Designing a helical minibinder against a Desulfosarcina coiled-coil protein

The target was a coiled coil domain-containing protein from Desulfosarcina, or possibly one domain of it. Its site was a helical surface on which leucine, phenylalanine, alanine and glycine lay among charged and polar side chains.

Target sequence: MSKRDLFVENLKRKLDGWNAELDRLEAKADAIDAQSRERYRTTVQEVKEQVQQLENKYLVLKNSTADAWQDLKSGFELAWQDFEAGAKAALKKVTGNKY

Starting binder, 94 residues: SEEEEEERRRRRRLRIDVEFLLIRLNSLITQLEALDPDDEEDKEEMERLHKRIDDVMARIDALIEKLKGDPEAVVLERRYEKLKKRYYRSKAKN

The predicted pose of the binder on its target:
Amino acid sequence: MSKRDLFVENLKRKLDGWNAELDRLEAKADAIDAQSRERYRTTVQEVKEQVQQLENKYLVLKNSTADAWQDLKSGFELAWQDFEAGAKAALKKVTGNKY
Amino acid sequence: SEEEEEERRRRRRLRIDVEFLLIRLNSLITQLEALDPDDEEDKEEMERLHKRIDDVMARIDALIEKLKGDPEAVVLERRYEKLKKRYYRSKAKN
Repeated sequence: MSKRDLFVENLKRKLDGWNAELDRLEAKADAIDAQSRERYRTTVQEVKEQVQQLENKYLVLKNSTADAWQDLKSGFELAWQDFEAGAKAALKKVTGNKY
Repeated sequence: SEEEEEERRRRRRLRIDVEFLLIRLNSLITQLEALDPDDEEDKEEMERLHKRIDDVMARIDALIEKLKGDPEAVVLERRYEKLKKRYYRSKAKN
């Protein structure tokens, strides 16, 4: 299995994990204090939209040629690092540090 | 032709760079919106996020200039304008 195939498979697992976690968090919105509920729902939805954007780019990466692969991989890794750090920080703030 | 293919690859690479920068911009704005402007500890982080957002926006501006006239970049420009409006609304609330 190539390094590209391993990278793509690992990305898919991470995206699936985020989608499942965000669905779980969305389902818990009614348990959040009324004062905080709007911010909670907005943040979860914004992170879900970011996961969708990354999933679309994952498909581009998966179908890329060998020539384009390294440029796409580098751009994706930087965006992924910013996404994960930002999503965790934002979710931590709106869930009261329970994330 | 090889010249046409080479130019298509160059523009594709520029558009890919813009797309990933837009994802980074979205993440930074989301982090900013989750912070409480009345929390003194959050004020320092908000300053850092504003600087990073400004840097990312400057990089997007430069790449969009290089993509002037590219019809496939129109969707990216629209996404960027939406994110800028969201960011400026967030700044006005501070």

The binder met the target mainly through its first helix. Each variant was compared with the baseline, meaning the best design up to that point. All structures and changes in binding described here were computed, and none was measured.

1. E2N left the modelled interaction essentially unchanged. At the beginning of the binder's first helix, neither glutamate nor asparagine made lasting contact with the target. A salt bridge from binder R52 to target D82 disappeared at no apparent cost. The starting design remained the baseline.

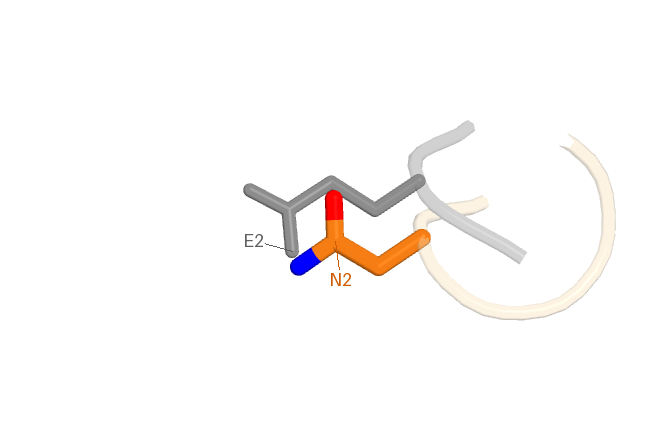
E2N, with the old binder superimposed on the new model and no target residue near enough to draw; close-ups show old side chains in gray, new ones in orange and target residues in blue. Only one of the repeated predictions is pictured each time, with dashes for its possible hydrogen bonds; some don't hold up in repeat predictions, and the text doesn't count them.

2. R12K+I23M came out level in the prediction. Both positions lay in the first helix, and neither basic residue at 12 engaged the target steadily. Methionine at 23 preserved isoleucine's contacts with target Q53, L54 and A79 and also reached K57. A flexible hydrophobic chain seemed acceptable there, but the pair was not retained.

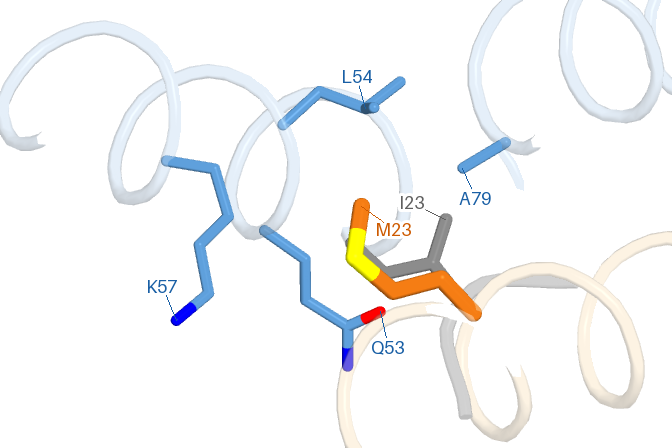
I23M with target Q53, L54, K57 and A79.

3. D36E made no appreciable difference to predicted binding. In this binder loop, aspartate had only grazed target R39, whereas the longer glutamate formed a salt bridge with it. Binder I23 meanwhile lost contact with target A79. An ion pair at the exposed margin may have been worth little, and the baseline stood.

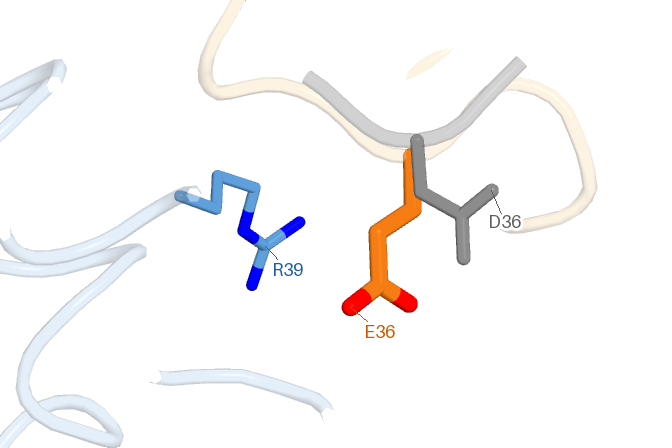
D36E with target R39.

4. With S27E, the modelled interaction got weaker. The serine, in the first helix, had hydrogen-bonded to the backbone of target D82. The variant could not be placed reliably on the target, so its contacts were unknown. A larger, negative side chain probably suited this close approach to an aspartate poorly, and serine was kept.

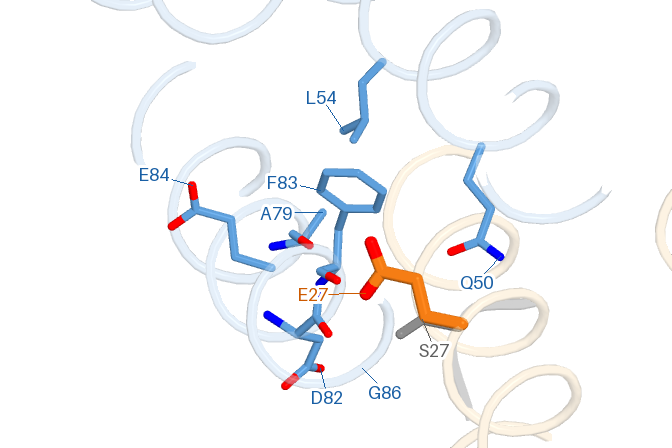
S27E superimposed on the earlier model, with target Q50, L54, A79, D82, F83, E84 and G86.

5. R12F+D17L came out ahead in the prediction. These substitutions replaced charged first-helix residues that had lacked stable target contacts. F12 rested against target V60, while L17 brushed target D71. Further along, binder R24 gained contact with target L78, and binder S27 and Q31 made new contacts with D82. Added hydrophobic surface and the removal of an acid near D71 might both have helped, but neither substitution was tested alone. The pair entered the baseline.

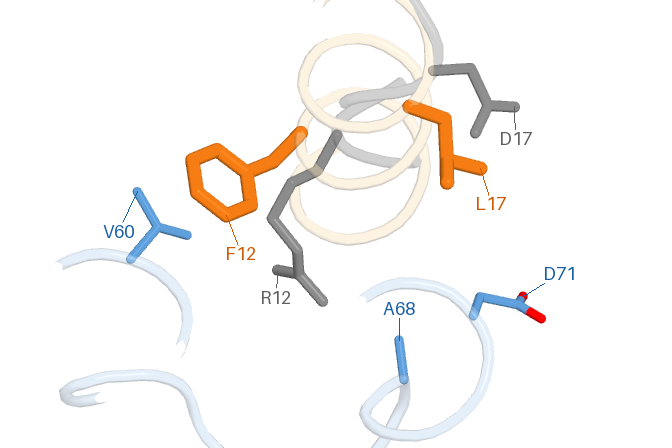
R12F+D17L with target V60, A68 and D71.

6. R24A fell behind in the prediction. From the middle of the interface helix, arginine had lain across target L78, A79 and D82 and formed a salt bridge with D82. Alanine still touched A79 and D82 but offered neither the charge nor the reach to L78. New contacts from binder F20 and S27 apparently did not compensate, and arginine stayed.

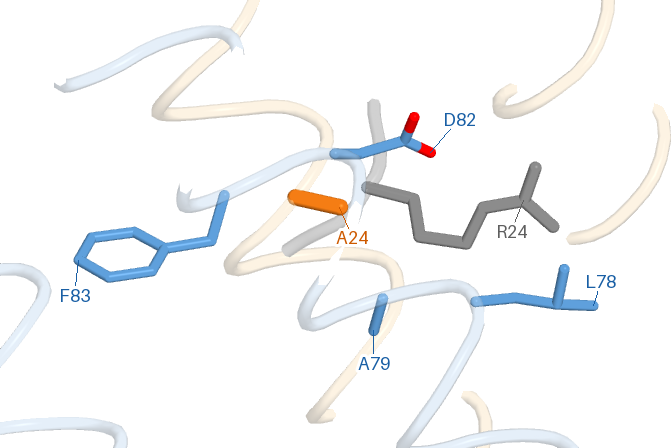
R24A with target L78, A79, D82 and F83.

7. I23M+R24Y made the modelled interaction much weaker and was discarded. No dependable arrangement of the complex emerged. These neighbors had covered target Q53, L54, L78 and A79 and supplied the salt bridge to D82. Because I23M had been tolerated in variant 2, suspicion fell on the uncharged, bulky tyrosine, although its effect was not isolated.

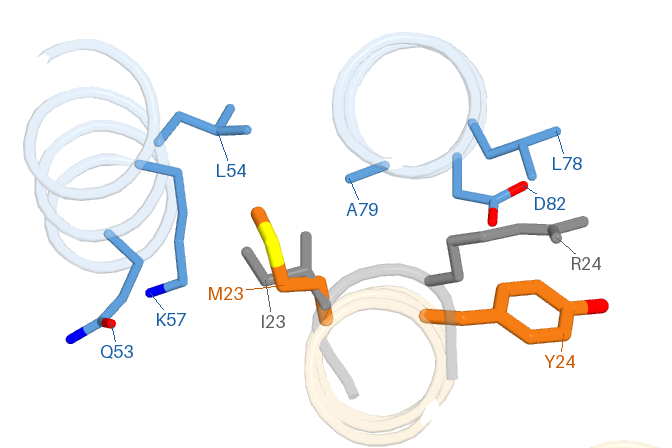
I23M+R24Y with target Q53, L54, K57, L78, A79 and D82.

8. I16F weakened the modelled interaction. Isoleucine at this first-helix position had touched both V60 and L72 of the target, whereas phenylalanine kept only L72. Binder R24, S27 and Q31 also lost the contacts gained in variant 5. The rigid ring may have fitted less well than a branched aliphatic chain and shifted the helix. I16 was retained.

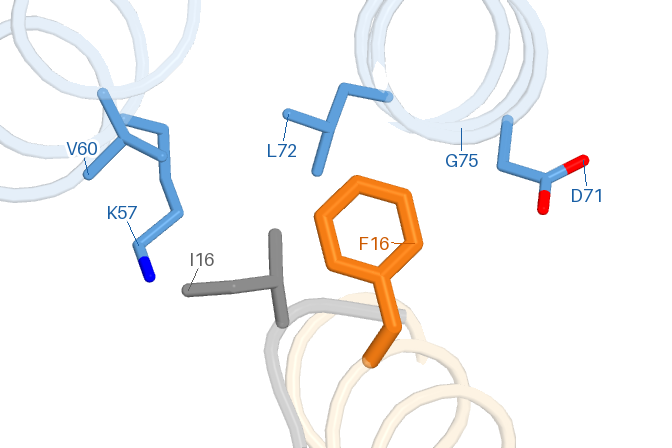
I16F with target K57, V60, D71, L72 and G75.

9. L28Y finished about even with the baseline in the prediction. Leucine, in the later part of the first helix, had leaned on target D82, and tyrosine did the same while adding a hydrogen bond. However, binder I23 and R24 lost contact with target A79 and L78, respectively, among other shifts. The gains and losses may have cancelled, and the substitution was not adopted.

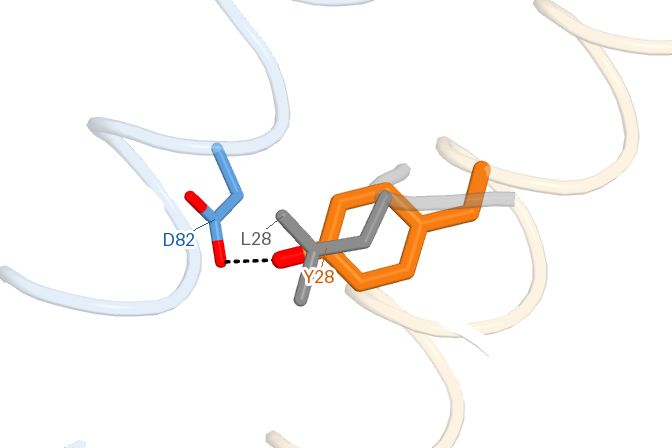
L28Y with target D82.

10. R24M came out far behind in the prediction, so the baseline was unchanged. Methionine offered a long chain that might have covered target L78 and A79 as arginine had, but it could not form the salt bridge to D82. No trustworthy binding geometry resulted. Together with R24A, this suggested that the charged end of arginine mattered, although it did not explain why methionine fared worse than alanine.

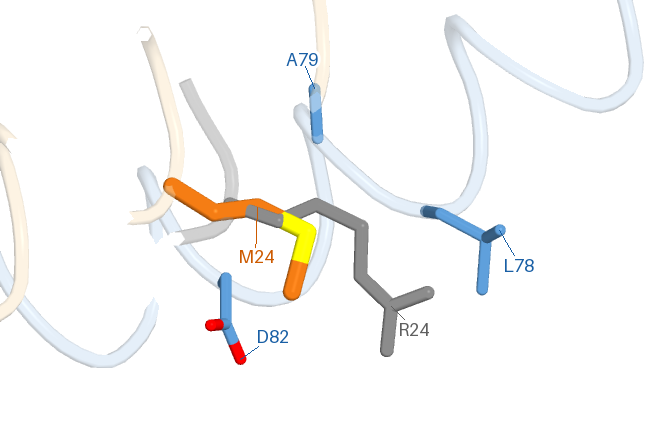
R24M with target L78, A79 and D82.

11. Under A34K, the modelled interaction became much weaker. Alanine, near the end of the first helix, had made only glancing contact with target A89 and K93. The variant's placement was too uncertain to interpret, but lysine plausibly crowded this spot or brought positive charge too near K93. Alanine was kept.

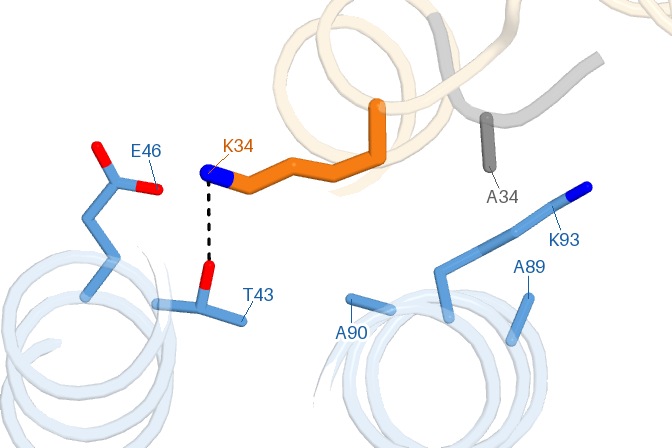
A34K with target T43, E46, A89, A90 and K93.

12. I23W also lost heavily in the prediction and was dropped. Isoleucine had nestled among target Q53, L54 and A79 at the center of the interface, and with tryptophan no convincing complex was found. Since methionine had been accommodated, the likely problem was the size and rigidity of the indole ring.

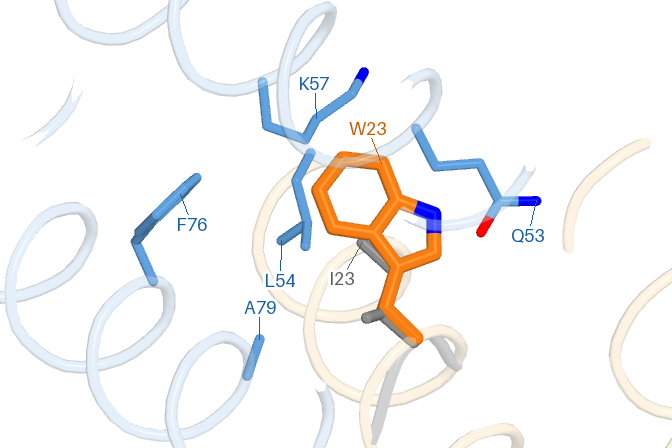
I23W superimposed on the earlier model, with target Q53, L54, K57, F76 and A79.

13. Q31N made the modelled interaction much stronger and joined the baseline. Glutamine, late in the first helix, had touched target A85 and G86 and hydrogen-bonded to the backbone of D82. Asparagine, shorter by one methylene group, kept only the G86 contact. The contacts alone did not explain the gain, though a shorter side chain may have sat more easily against the flat surface left by glycine.

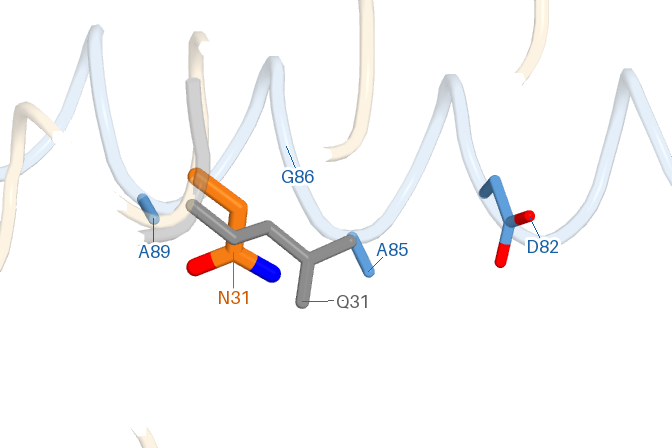
Q31N with target D82, A85, G86 and A89.

14. With F20L, the modelled interaction got stronger. This central first-helix position had contacted target K57, L72, G75 and F76, and leucine retained all except L72. Binder L17 now reached L72 instead, while binder F12 touched target V60 and binder R13 formed a salt bridge with target D67. The smaller hydrophobic residue probably let this end of the helix settle more closely. F20L was carried forward.

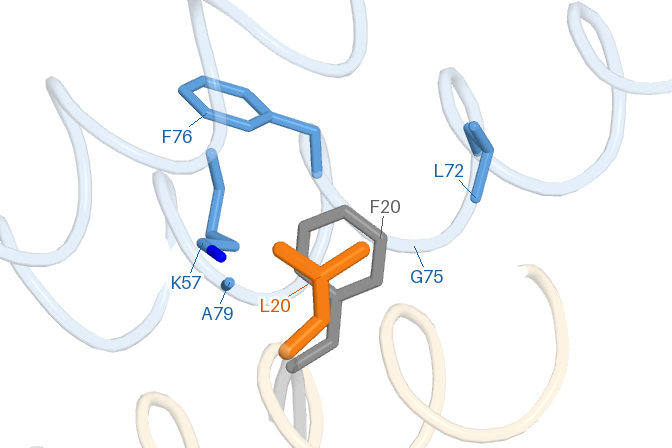
F20L with target K57, L72, G75, F76 and A79.

15. L17M+R24L trailed the baseline by a wide margin in the prediction and was set aside. On the interface helix, L17 had rested on target D71 and L72, while R24 had covered L78 and A79 and paired with D82. The variant yielded no reliable complex. Loss of that salt bridge fitted the earlier results at position 24, but methionine at 17 could have contributed.

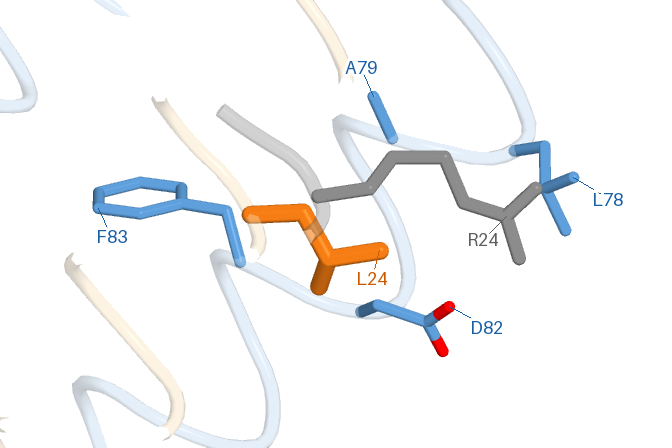
R24L with target L78, A79, D82 and F83.

16. R24K+E33L left the modelled interaction much weaker, with no secure placement on the target. Lysine preserved the positive charge near target D82 but lacked arginine's length and broad guanidinium group. E33, near the end of the same helix, had been linked to target K93 by a backbone hydrogen bond, and leucine removed an acid near that lysine. Either substitution could have been responsible, and neither was kept.

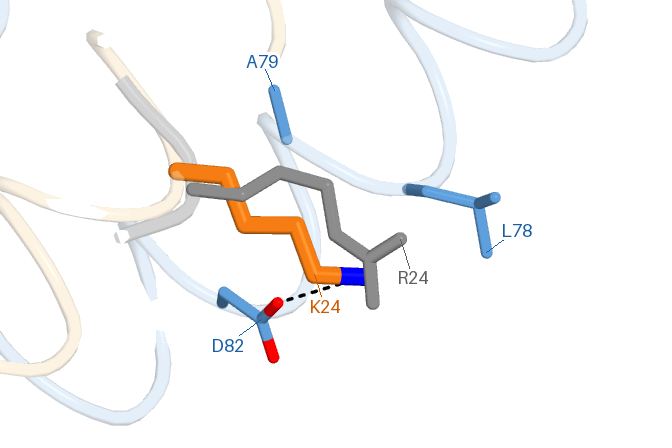
R24K with target L78, A79 and D82.

The best design was variant 14, which combined R12F+D17L+F20L+Q31N. It came out far ahead of the start in the prediction, and its interface was modelled with confidence.

Final binder: SEEEEEERRRRFRLRILVELLLIRLNSLITNLEALDPDDEEDKEEMERLHKRIDDVMARIDALIEKLKGDPEAVVLERRYEKLKKRYYRSKAKN

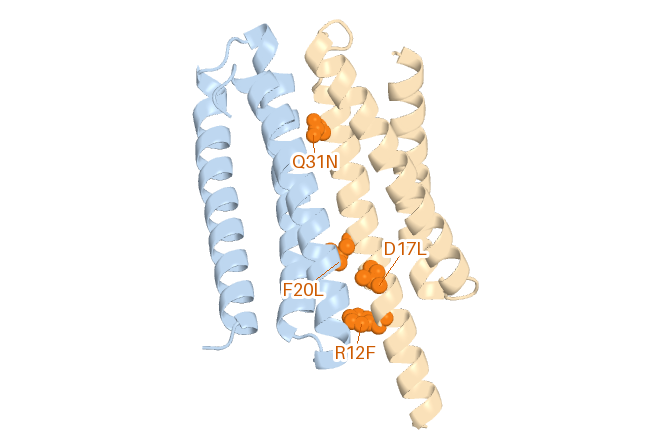
The final complex, with the target in pale blue, the binder in pale orange and side chains that differ from the start as orange spheres.

For this target, the predictions favored one helix presenting a mostly aliphatic strip. Binder I16, L17, L20 and I23 covered the surface around target L54, V60, L72, G75 and F76, with F12 at the edge against V60, although the benefits of F12 and L17 were never separated. Charged residues flanked the strip, with binder R13 meeting target D67 and D71, E19 meeting K57, and R24 meeting D82. Every variant that replaced R24 fell behind. Further along, the predictions favored compact residues, with binder S27 against target D82, N31 against G86 and A34 against A89, while binder T30 hydrogen-bonded to target Q50. They disfavored large aromatic rings at 16, 20 and 23 and long charged chains at 27 and 34, and gave no clear reward for extra polar contacts at 28 or 36.